# Lecture Notes: A Nanobody Against a Bacterial Phosphoribosyltransferase Domain

The most distinctive residue of this site is an aspartate in a loop of the target, because its negative charge gives a binder something specific to pair with. The target is a phosphoribosyltransferase domain-containing protein from Bacteria, and the binder is a nanobody of 124 residues. Every structure and every outcome below came from a structure prediction model; no assay measured any binding.

Target sequence: MNDTFCIPSNFQLVYQPQAIAGAVERMGRDIGVWADQVWRESHTDLLAIPILRGAIFFFADLVRAIPHSVEIAPARTWAYEDTENNKQRPQVQVNLEQVPAKGRSVLLVDDICDSGRTLHVLKQALLQAGARVVKSAVLVKRELPGENMDPDWIGFTYKGPEWLVGYGMDDCDRFRNLPGVYTILQAEKK

Starting nanobody sequence: QVQLQESGGGLVQTGGSLRLSCKASGRTFSINIMAWSRQAPGKQREFVASIWTGNGSTYYSGSVKGRFTVSRDNAKETVYLQMNDLKPEDSAVYYCAAGEFREFGGRRSGKTYWGRGTQVTVSS

The predicted pose of the binder on its target:
Amino acid sequence: MNDTFCIPSNFQLVYQPQAIAGAVERMGRDIGVWADQVWRESHTDLLAIPILRGAIFFFADLVRAIPHSVEIAPARTWAYEDTENNKQRPQVQVNLEQVPAKGRSVLLVDDICDSGRTLHVLKQALLQAGARVVKSAVLVKRELPGENMDPDWIGFTYKGPEWLVGYGMDDCDRFRNLPGVYTILQAEKK
Amino acid sequence: QVQLQESGGGLVQTGGSLRLSCKASGRTFSINIMAWSRQAPGKQREFVASIWTGNGSTYYSGSVKGRFTVSRDNAKETVYLQMNDLKPEDSAVYYCAAGEFREFGGRRSGKTYWGRGTQVTVSS
Repeated sequence: MNDTFCIPSNFQLVYQPQAIAGAVERMGRDIGVWADQVWRESHTDLLAIPILRGAIFFFADLVRAIPHSVEIAPARTWAYEDTENNKQRPQVQVNLEQVPAKGRSVLLVDDICDSGRTLHVLKQALLQAGARVVKSAVLVKRELPGENMDPDWIGFTYKGPEWLVGYGMDDCDRFRNLPGVYTILQAEKK
Repeated sequence: QVQLQESGGGLVQTGGSLRLSCKASGRTFSINIMAWSRQAPGKQREFVASIWTGNGSTYYSGSVKGRFTVSRDNAKETVYLQMNDLKPEDSAVYYCAAGEFREFGGRRSGKTYWGRGTQVTVSS
């Protein structure tokens, strides 16, 4: 297939669509084992929660790769600065009002995990709302030594500071719909 | 907006050492990771080393591990790359980079900030 998408010349392909599909298939099979166990133990489906907007494509492909019924409920997250105790330290806030978490086994799905704080905040909020267990899947985990908030399933690990774009991940709200994942290189100088 | 300024490059003989500096200025409070990458003529830019500004954790490419050390001066928003036992293969333009974690801001810039680079040349 020709690339009819106008991709900036300084984008460099990191994960081609075929590699992404393989990772999604693998993770879907592994999560399916968990989903079957949950059904046998509790007669409930997994409650799968995408962290939008970045996870939109990964979530869609992943849950379709799980060979078991899942229930879907989106959660809202946003960031704000905590100015009461510290200057300009970002905080993550969540709204779970419409998420039926009580008694449920929850699968959180996100596009990329850098520090793990977003997933940690969501896991704690879901547990406080009565979730039985919370596990997470990400397409990409940024490699950060000493990090203790690793997701339960990881598609790829990525080294370096580069901004990743495509397959839901944006560059200033652009390029989410690229079929692969790219990094943005410094533009060539004139 | 964040500006990065590298310094410390130059000409050095095989086996020698250099120390690169990268000073960050502007809205640096949003920077979560700082890194060094390098690019030799005709080659793709490659990752060298990184440091997480929050806890100081470091990470190295296999080609430089054990020879290079990245460190940060917390007060000055400056990152250093100590390069020891230099080899001709280390010759490149070295770029400082700074990035944000997506997790900490819903209104991310979508940019990796890059310096202008500093030339390192290792002669045999």

Residues were numbered sequentially along each chain. The aspartate was the target's D170, and in the starting design the binder's R102, in CDR3, formed a salt bridge with it. Beside R102, the binder's F101 packed against the target's D114, S115, R142 and L144, while E103 hydrogen-bonded to S115 and to the backbone around it. CDR2 covered the target's L144, P145 and K159, and CDR1 lay against Q88 and P161. Each mutant was built on the working design, and a mutation was carried forward only when the mutant was predicted to bind better.

Mutant 1. Judged against the working design, F101→N was predicted to confer diminished binding to the target. F101, in CDR3, had packed on the target's D114, S115, R142 and L144. The model could not place N101 with confidence, so no replacement contacts could be read. Asparagine is smaller, polar and not aromatic, and the loss of the ring's packing surface probably mattered. The working design kept F101.

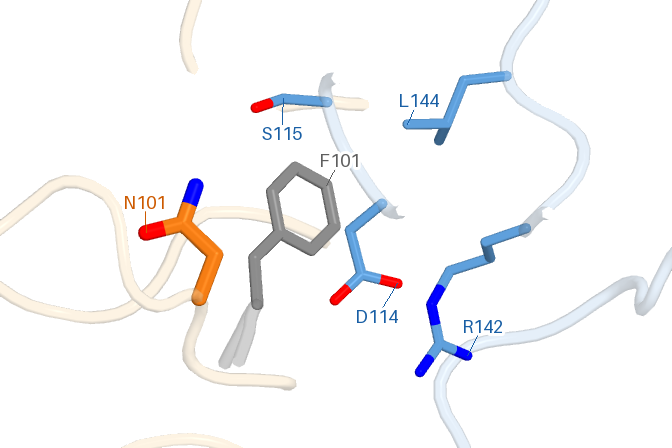
F101→N, with the variant laid onto the earlier design's pose: old side chain gray, new one orange, and target residues D114, S115, R142 and L144 blue. Each close-up shows one of several predicted models, with close polar atoms joined by dashes; only those that persist from model to model count as bonds in the text.

Mutant 2. For binding to the target, G99→M was predicted to be beneficial. G99, in CDR3, had made only slight contact with the target's P161. M99 packed on P161, D114 and R142. Nearby, the binder's I33 moved its packing from P161 to L144, W52 exchanged L144 for P145, and A97 came to rest on P161. A plausible reason is that methionine's long, largely apolar side chain supplied contact surface that glycine lacks. M99 was carried forward.

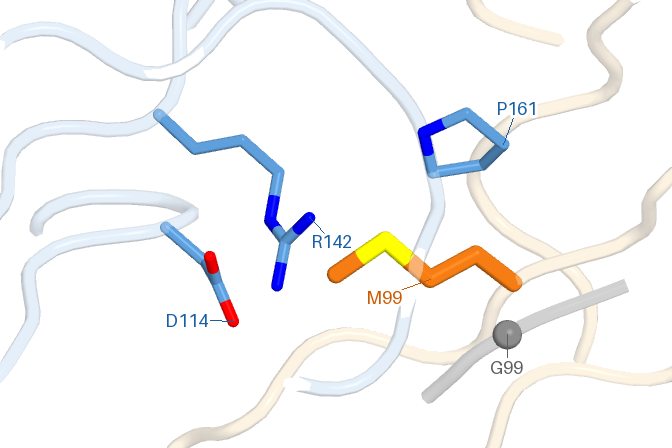
G99→M, with target residues D114, R142 and P161.

Mutant 3. It was the F29→Y variant whose binding to the target was assessed next, and that binding was predicted to be weaker than that of the working design. F29, in CDR1, had only brushed the target's Q88, and Y29 was not confidently positioned. Tyrosine keeps the aromatic ring and adds a polar hydroxyl, but with so little contact to begin with, the structures did not explain the result. F29 stayed.

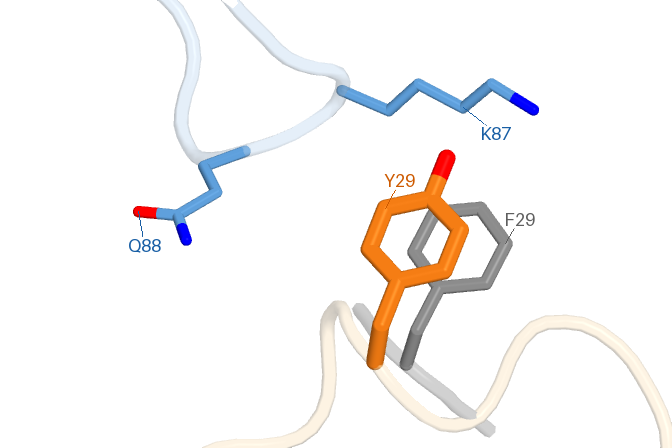
F29→Y, with target residues K87 and Q88.

Mutant 4. Judged against the working design, R107→Y was predicted to confer diminished binding to the target. R107, in CDR3, had held no steady contact with the target, and the placement of Y107 was uncertain. The mutation exchanged a positive charge for an aromatic ring, yet no contact was seen to be lost, so the cause remained open. R107 stayed.

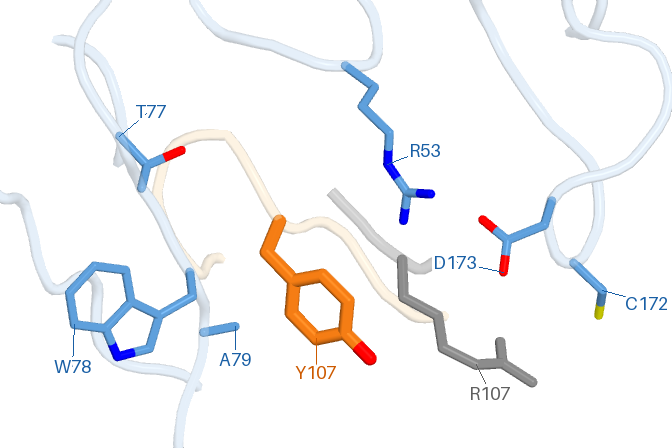
R107→Y, with the variant laid onto the earlier design's pose and target residues R53, T77, W78, A79, C172 and D173.

Mutant 5. For binding to the target, S57→G was predicted to be detrimental. S57, in CDR2, had packed on the target's P145. No reliable position emerged for G57. Glycine has no side chain with which to make that contact, which may account for the loss. S57 stayed in the working design.

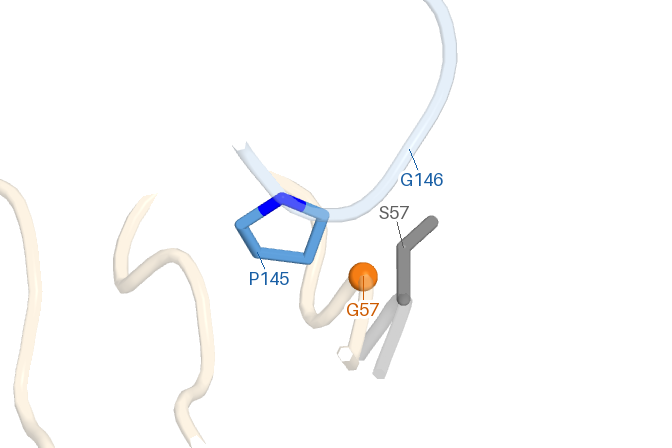
S57→G, with target residues P145 and G146.

Mutant 6. It was the Y59→W variant whose binding to the target was assessed here, and that binding was predicted to be weaker than that of the working design. Y59, in CDR2, had packed on the target's E143 and K159. W59 could not be placed confidently. Tryptophan is also aromatic but larger, and its extra bulk may have been hard to accommodate. Y59 stayed for the time being.

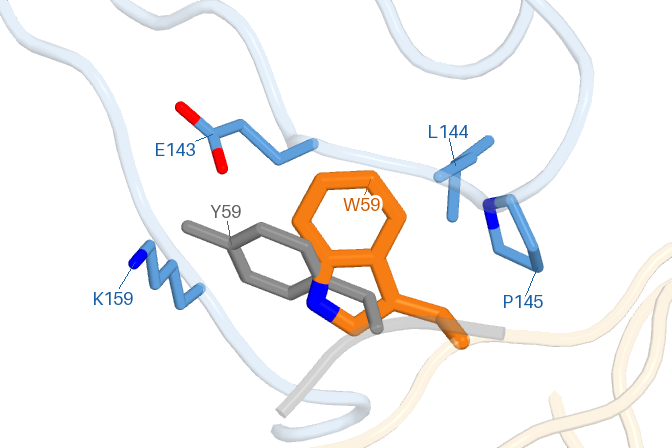
Y59→W, with target residues E143, L144, P145 and K159.

Mutant 7. Judged against the working design, G110→I was predicted to confer greatly diminished binding to the target. G110, in CDR3, had come only marginally into contact with the target's W163, and the model gave no dependable position for I110. Isoleucine puts a branched, bulky side chain where there had been none, and this part of the loop may not have had room for it. G110 stayed.

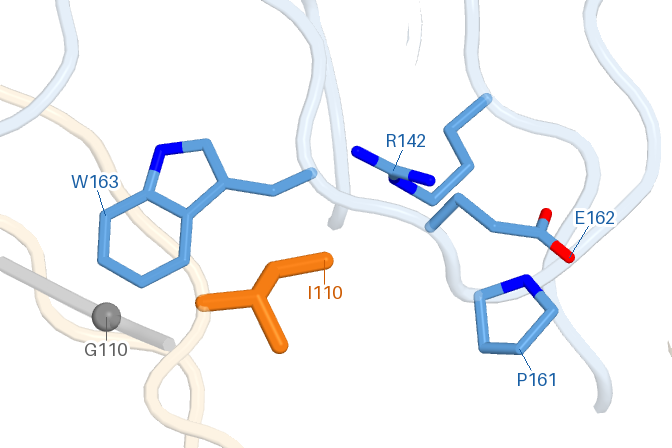
G110→I, with target residues R142, P161, E162 and W163.

Mutant 8. For binding to the target, Y59→G was predicted to be detrimental. This was a second mutation at the CDR2 position seen in mutant 6. Where Y59 had packed on the target's E143 and K159, G59 made only a faint contact with P145. Removing the side chain probably left too little to cover this patch. Y59 again stayed.

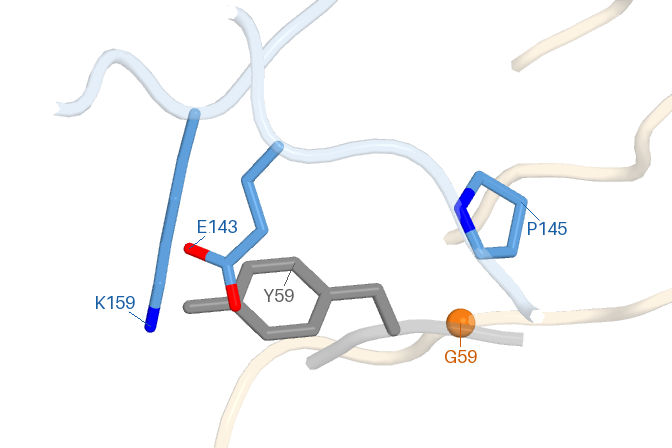
Y59→G, with target residues E143, P145 and K159.

Mutant 9. It was the Y59→Q variant whose binding to the target was assessed here, and that binding was predicted to be far stronger than that of the working design. Q59 gave up the packing on the target's E143, kept that on K159 and added P145. In CDR3, E103 gained a hydrogen bond to T118, and F104 gained packing on L122. Glutamine is polar, uncharged and intermediate in size between glycine and tryptophan, which may have suited this patch better than either extreme. Q59 was carried forward.

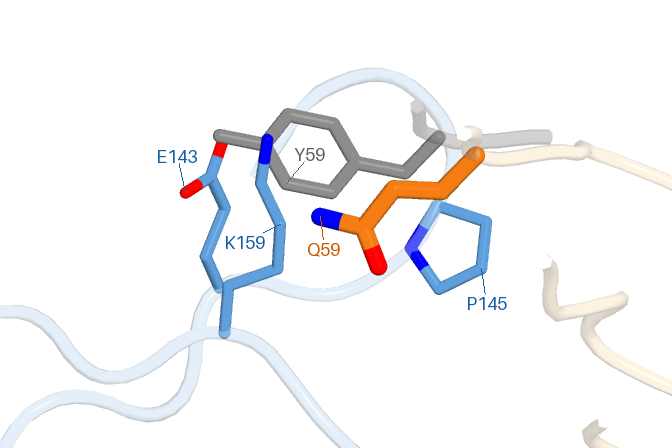
Y59→Q, with target residues E143, P145 and K159.

Mutant 10. Judged against the working design, E103→S was predicted to confer greatly diminished binding to the target. E103, in CDR3, had hydrogen-bonded to the target's T118, whereas S103 had no trustworthy placement. Serine can also form hydrogen bonds, but it is shorter and uncharged, so it probably could not replace what glutamate had provided. E103 stayed.

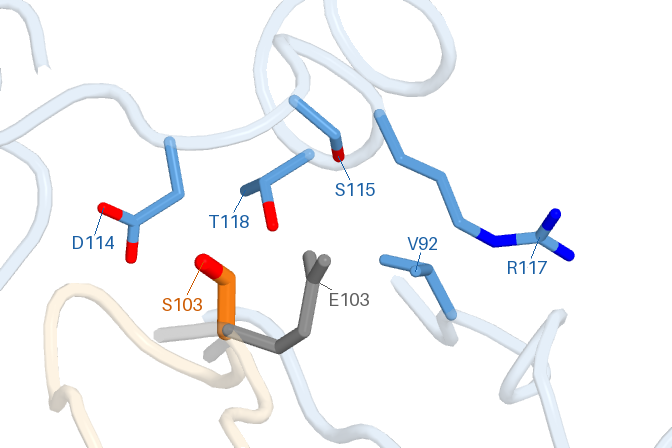
E103→S, with target residues V92, D114, S115, R117 and T118.

Mutant 11. For binding to the target, F104→P was predicted to be detrimental. F104, in CDR3, had packed on the target's I51, T77, W78, V92, T118 and L122. P104 kept only V92 and T118. The smaller, non-aromatic side chain probably covered too little of this largely apolar area. F104 stayed.

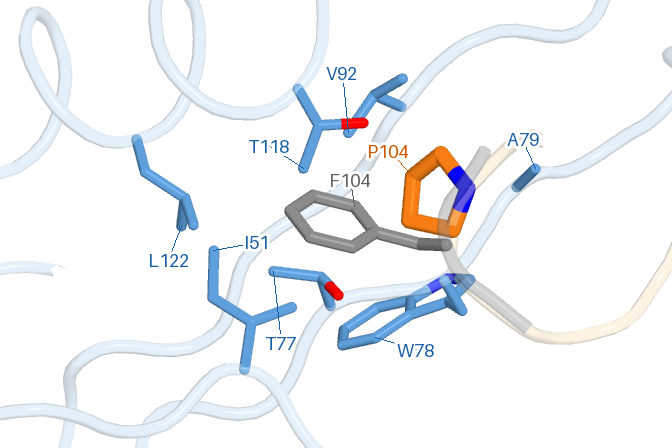
F104→P, with target residues I51, T77, W78, A79, V92, T118 and L122.

Mutant 12. It was the A97→V variant whose binding to the target was assessed here, and that binding was predicted to be much weaker than that of the working design. A97, in CDR3, had packed on the target's P161. V97 held no steady contact, and the binder's I33 lost its packing on P145. Valine is only slightly larger than alanine, but even that added bulk may have been too much here. A97 stayed.

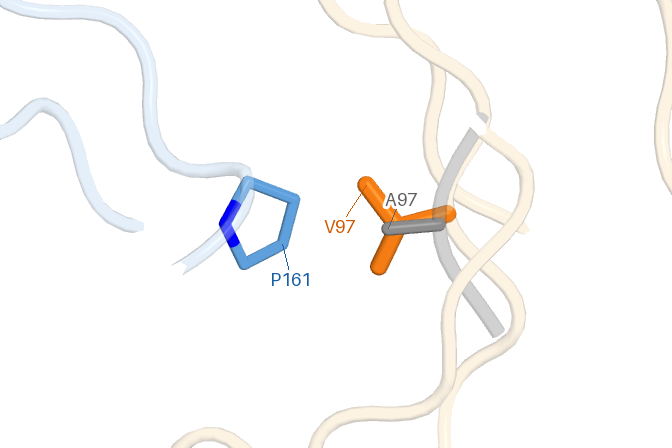
A97→V, with target residue P161.

Mutant 13. Judged against the working design, S57→R was predicted to confer diminished binding to the target. This returned to the CDR2 position of mutant 5. R57 still packed on the target's P145, as S57 had, so the contacts did not explain the loss. Arginine's greater size and positive charge may have carried a cost that the contacts did not show. S57 stayed.

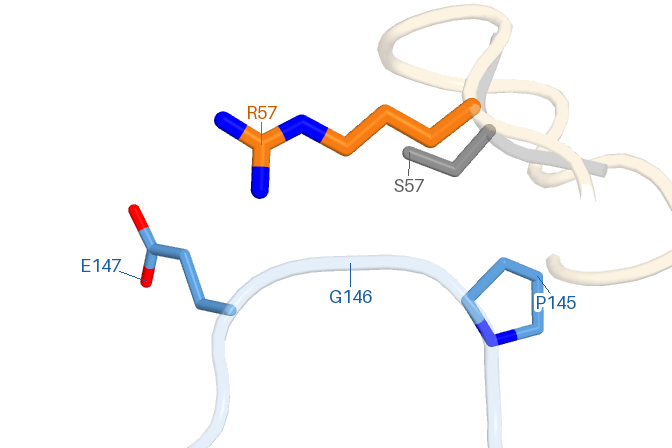
S57→R, with target residues P145, G146 and E147.

Mutant 14. For binding to the target, F101→Y was predicted to be strongly detrimental. F101 had packed on the target's D114, S115 and L144; Y101 kept D114 and L144 but exchanged S115 for R89. F104 gained packing on A79 and P90. Against that, I33 lost P145, and R102 lost both its backbone hydrogen bond to D114 and its side-chain hydrogen bond to the backbone of D170. The added hydroxyl, a polar group, may have disturbed the packing. F101 stayed.

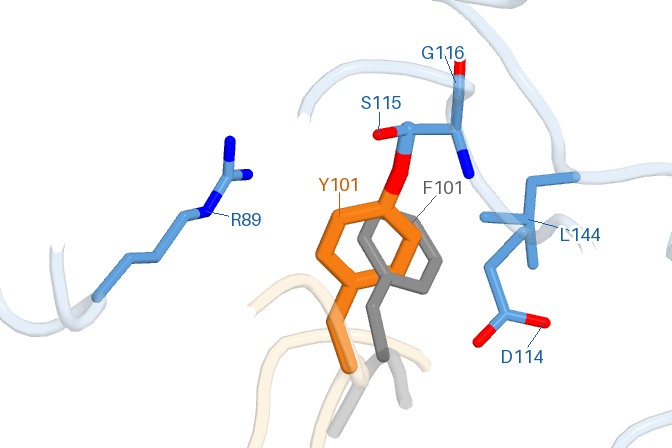
F101→Y, with target residues R89, D114, S115, G116 and L144.

Mutant 15. It was the G105→K variant whose binding to the target was assessed here, and that binding was predicted to be stronger than that of the working design. G105, in CDR3, had made no steady contact; K105 formed a salt bridge with the target's D170. E103 gained packing on D114 and a hydrogen bond to its backbone, though the two like charges sat close together. F104 lost its packing on T118 and L122. The attraction between opposite charges at D170 probably helped. K105 was carried forward.

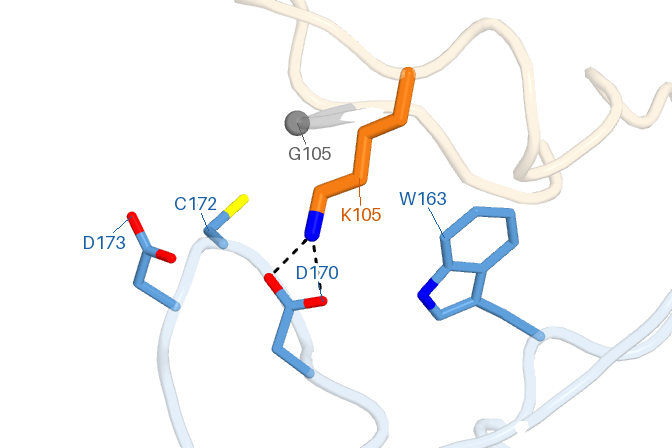
G105→K, with the old binder laid onto the new pose and target residues W163, D170, C172 and D173.

Mutant 16. Judged against the working design, E100→K was predicted to confer diminished binding to the target. E100, in CDR3, had grazed the target's W163; K100 made slight contact with W163, E81 and D114. The binder's W52 lost its packing on L144. Lysine's charge is opposite to that of E81 and D114, yet such light contacts apparently brought no net gain, and the reason was not clear. E100 stayed.

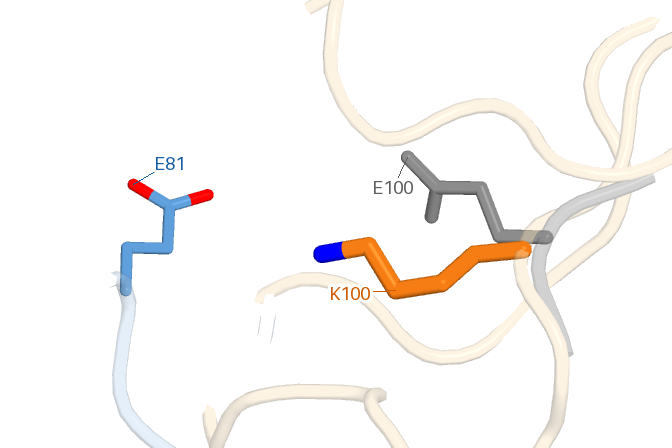
E100→K, with target residue E81.

The best design overall was therefore the one reached at mutant 15, carrying M99, Q59 and K105. It was predicted to bind far more strongly than the starting design, with moderate confidence in its modelled interface.

Final nanobody sequence: QVQLQESGGGLVQTGGSLRLSCKASGRTFSINIMAWSRQAPGKQREFVASIWTGNGSTQYSGSVKGRFTVSRDNAKETVYLQMNDLKPEDSAVYYCAAMEFREFKGRRSGKTYWGRGTQVTVSS

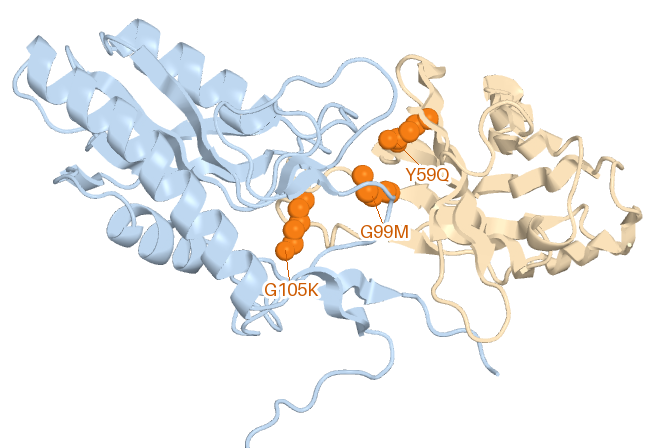
The whole final complex, with the target pale blue, the binder pale orange, and the side chains that differ from the start shown as orange spheres.

What does this target want from a binder? The predictions favor a CDR3 that brings positive charge to the target's D170. R102 and K105 both paired with it in the final model, although R102 itself was never varied. At 101 they favor phenylalanine, since both the loss of its ring and the addition of a hydroxyl were predicted to hurt. At 104 a broad aromatic side chain was preferred to proline, and at 103 glutamate to serine, even with D114 close by. At 99 a long, apolar methionine was favored over glycine, beside P161 and R142.

In CDR2, the predictions favor a mid-sized, polar, uncharged side chain at 59, beside P145 and K159, and the small serine at 57. They advise against bulk at 97 and 110, where alanine and glycine were preferred. Changes at 29, 100 and 107 were also predicted to weaken binding, for reasons the contacts left unclear, so those residues are best left alone until there is better evidence.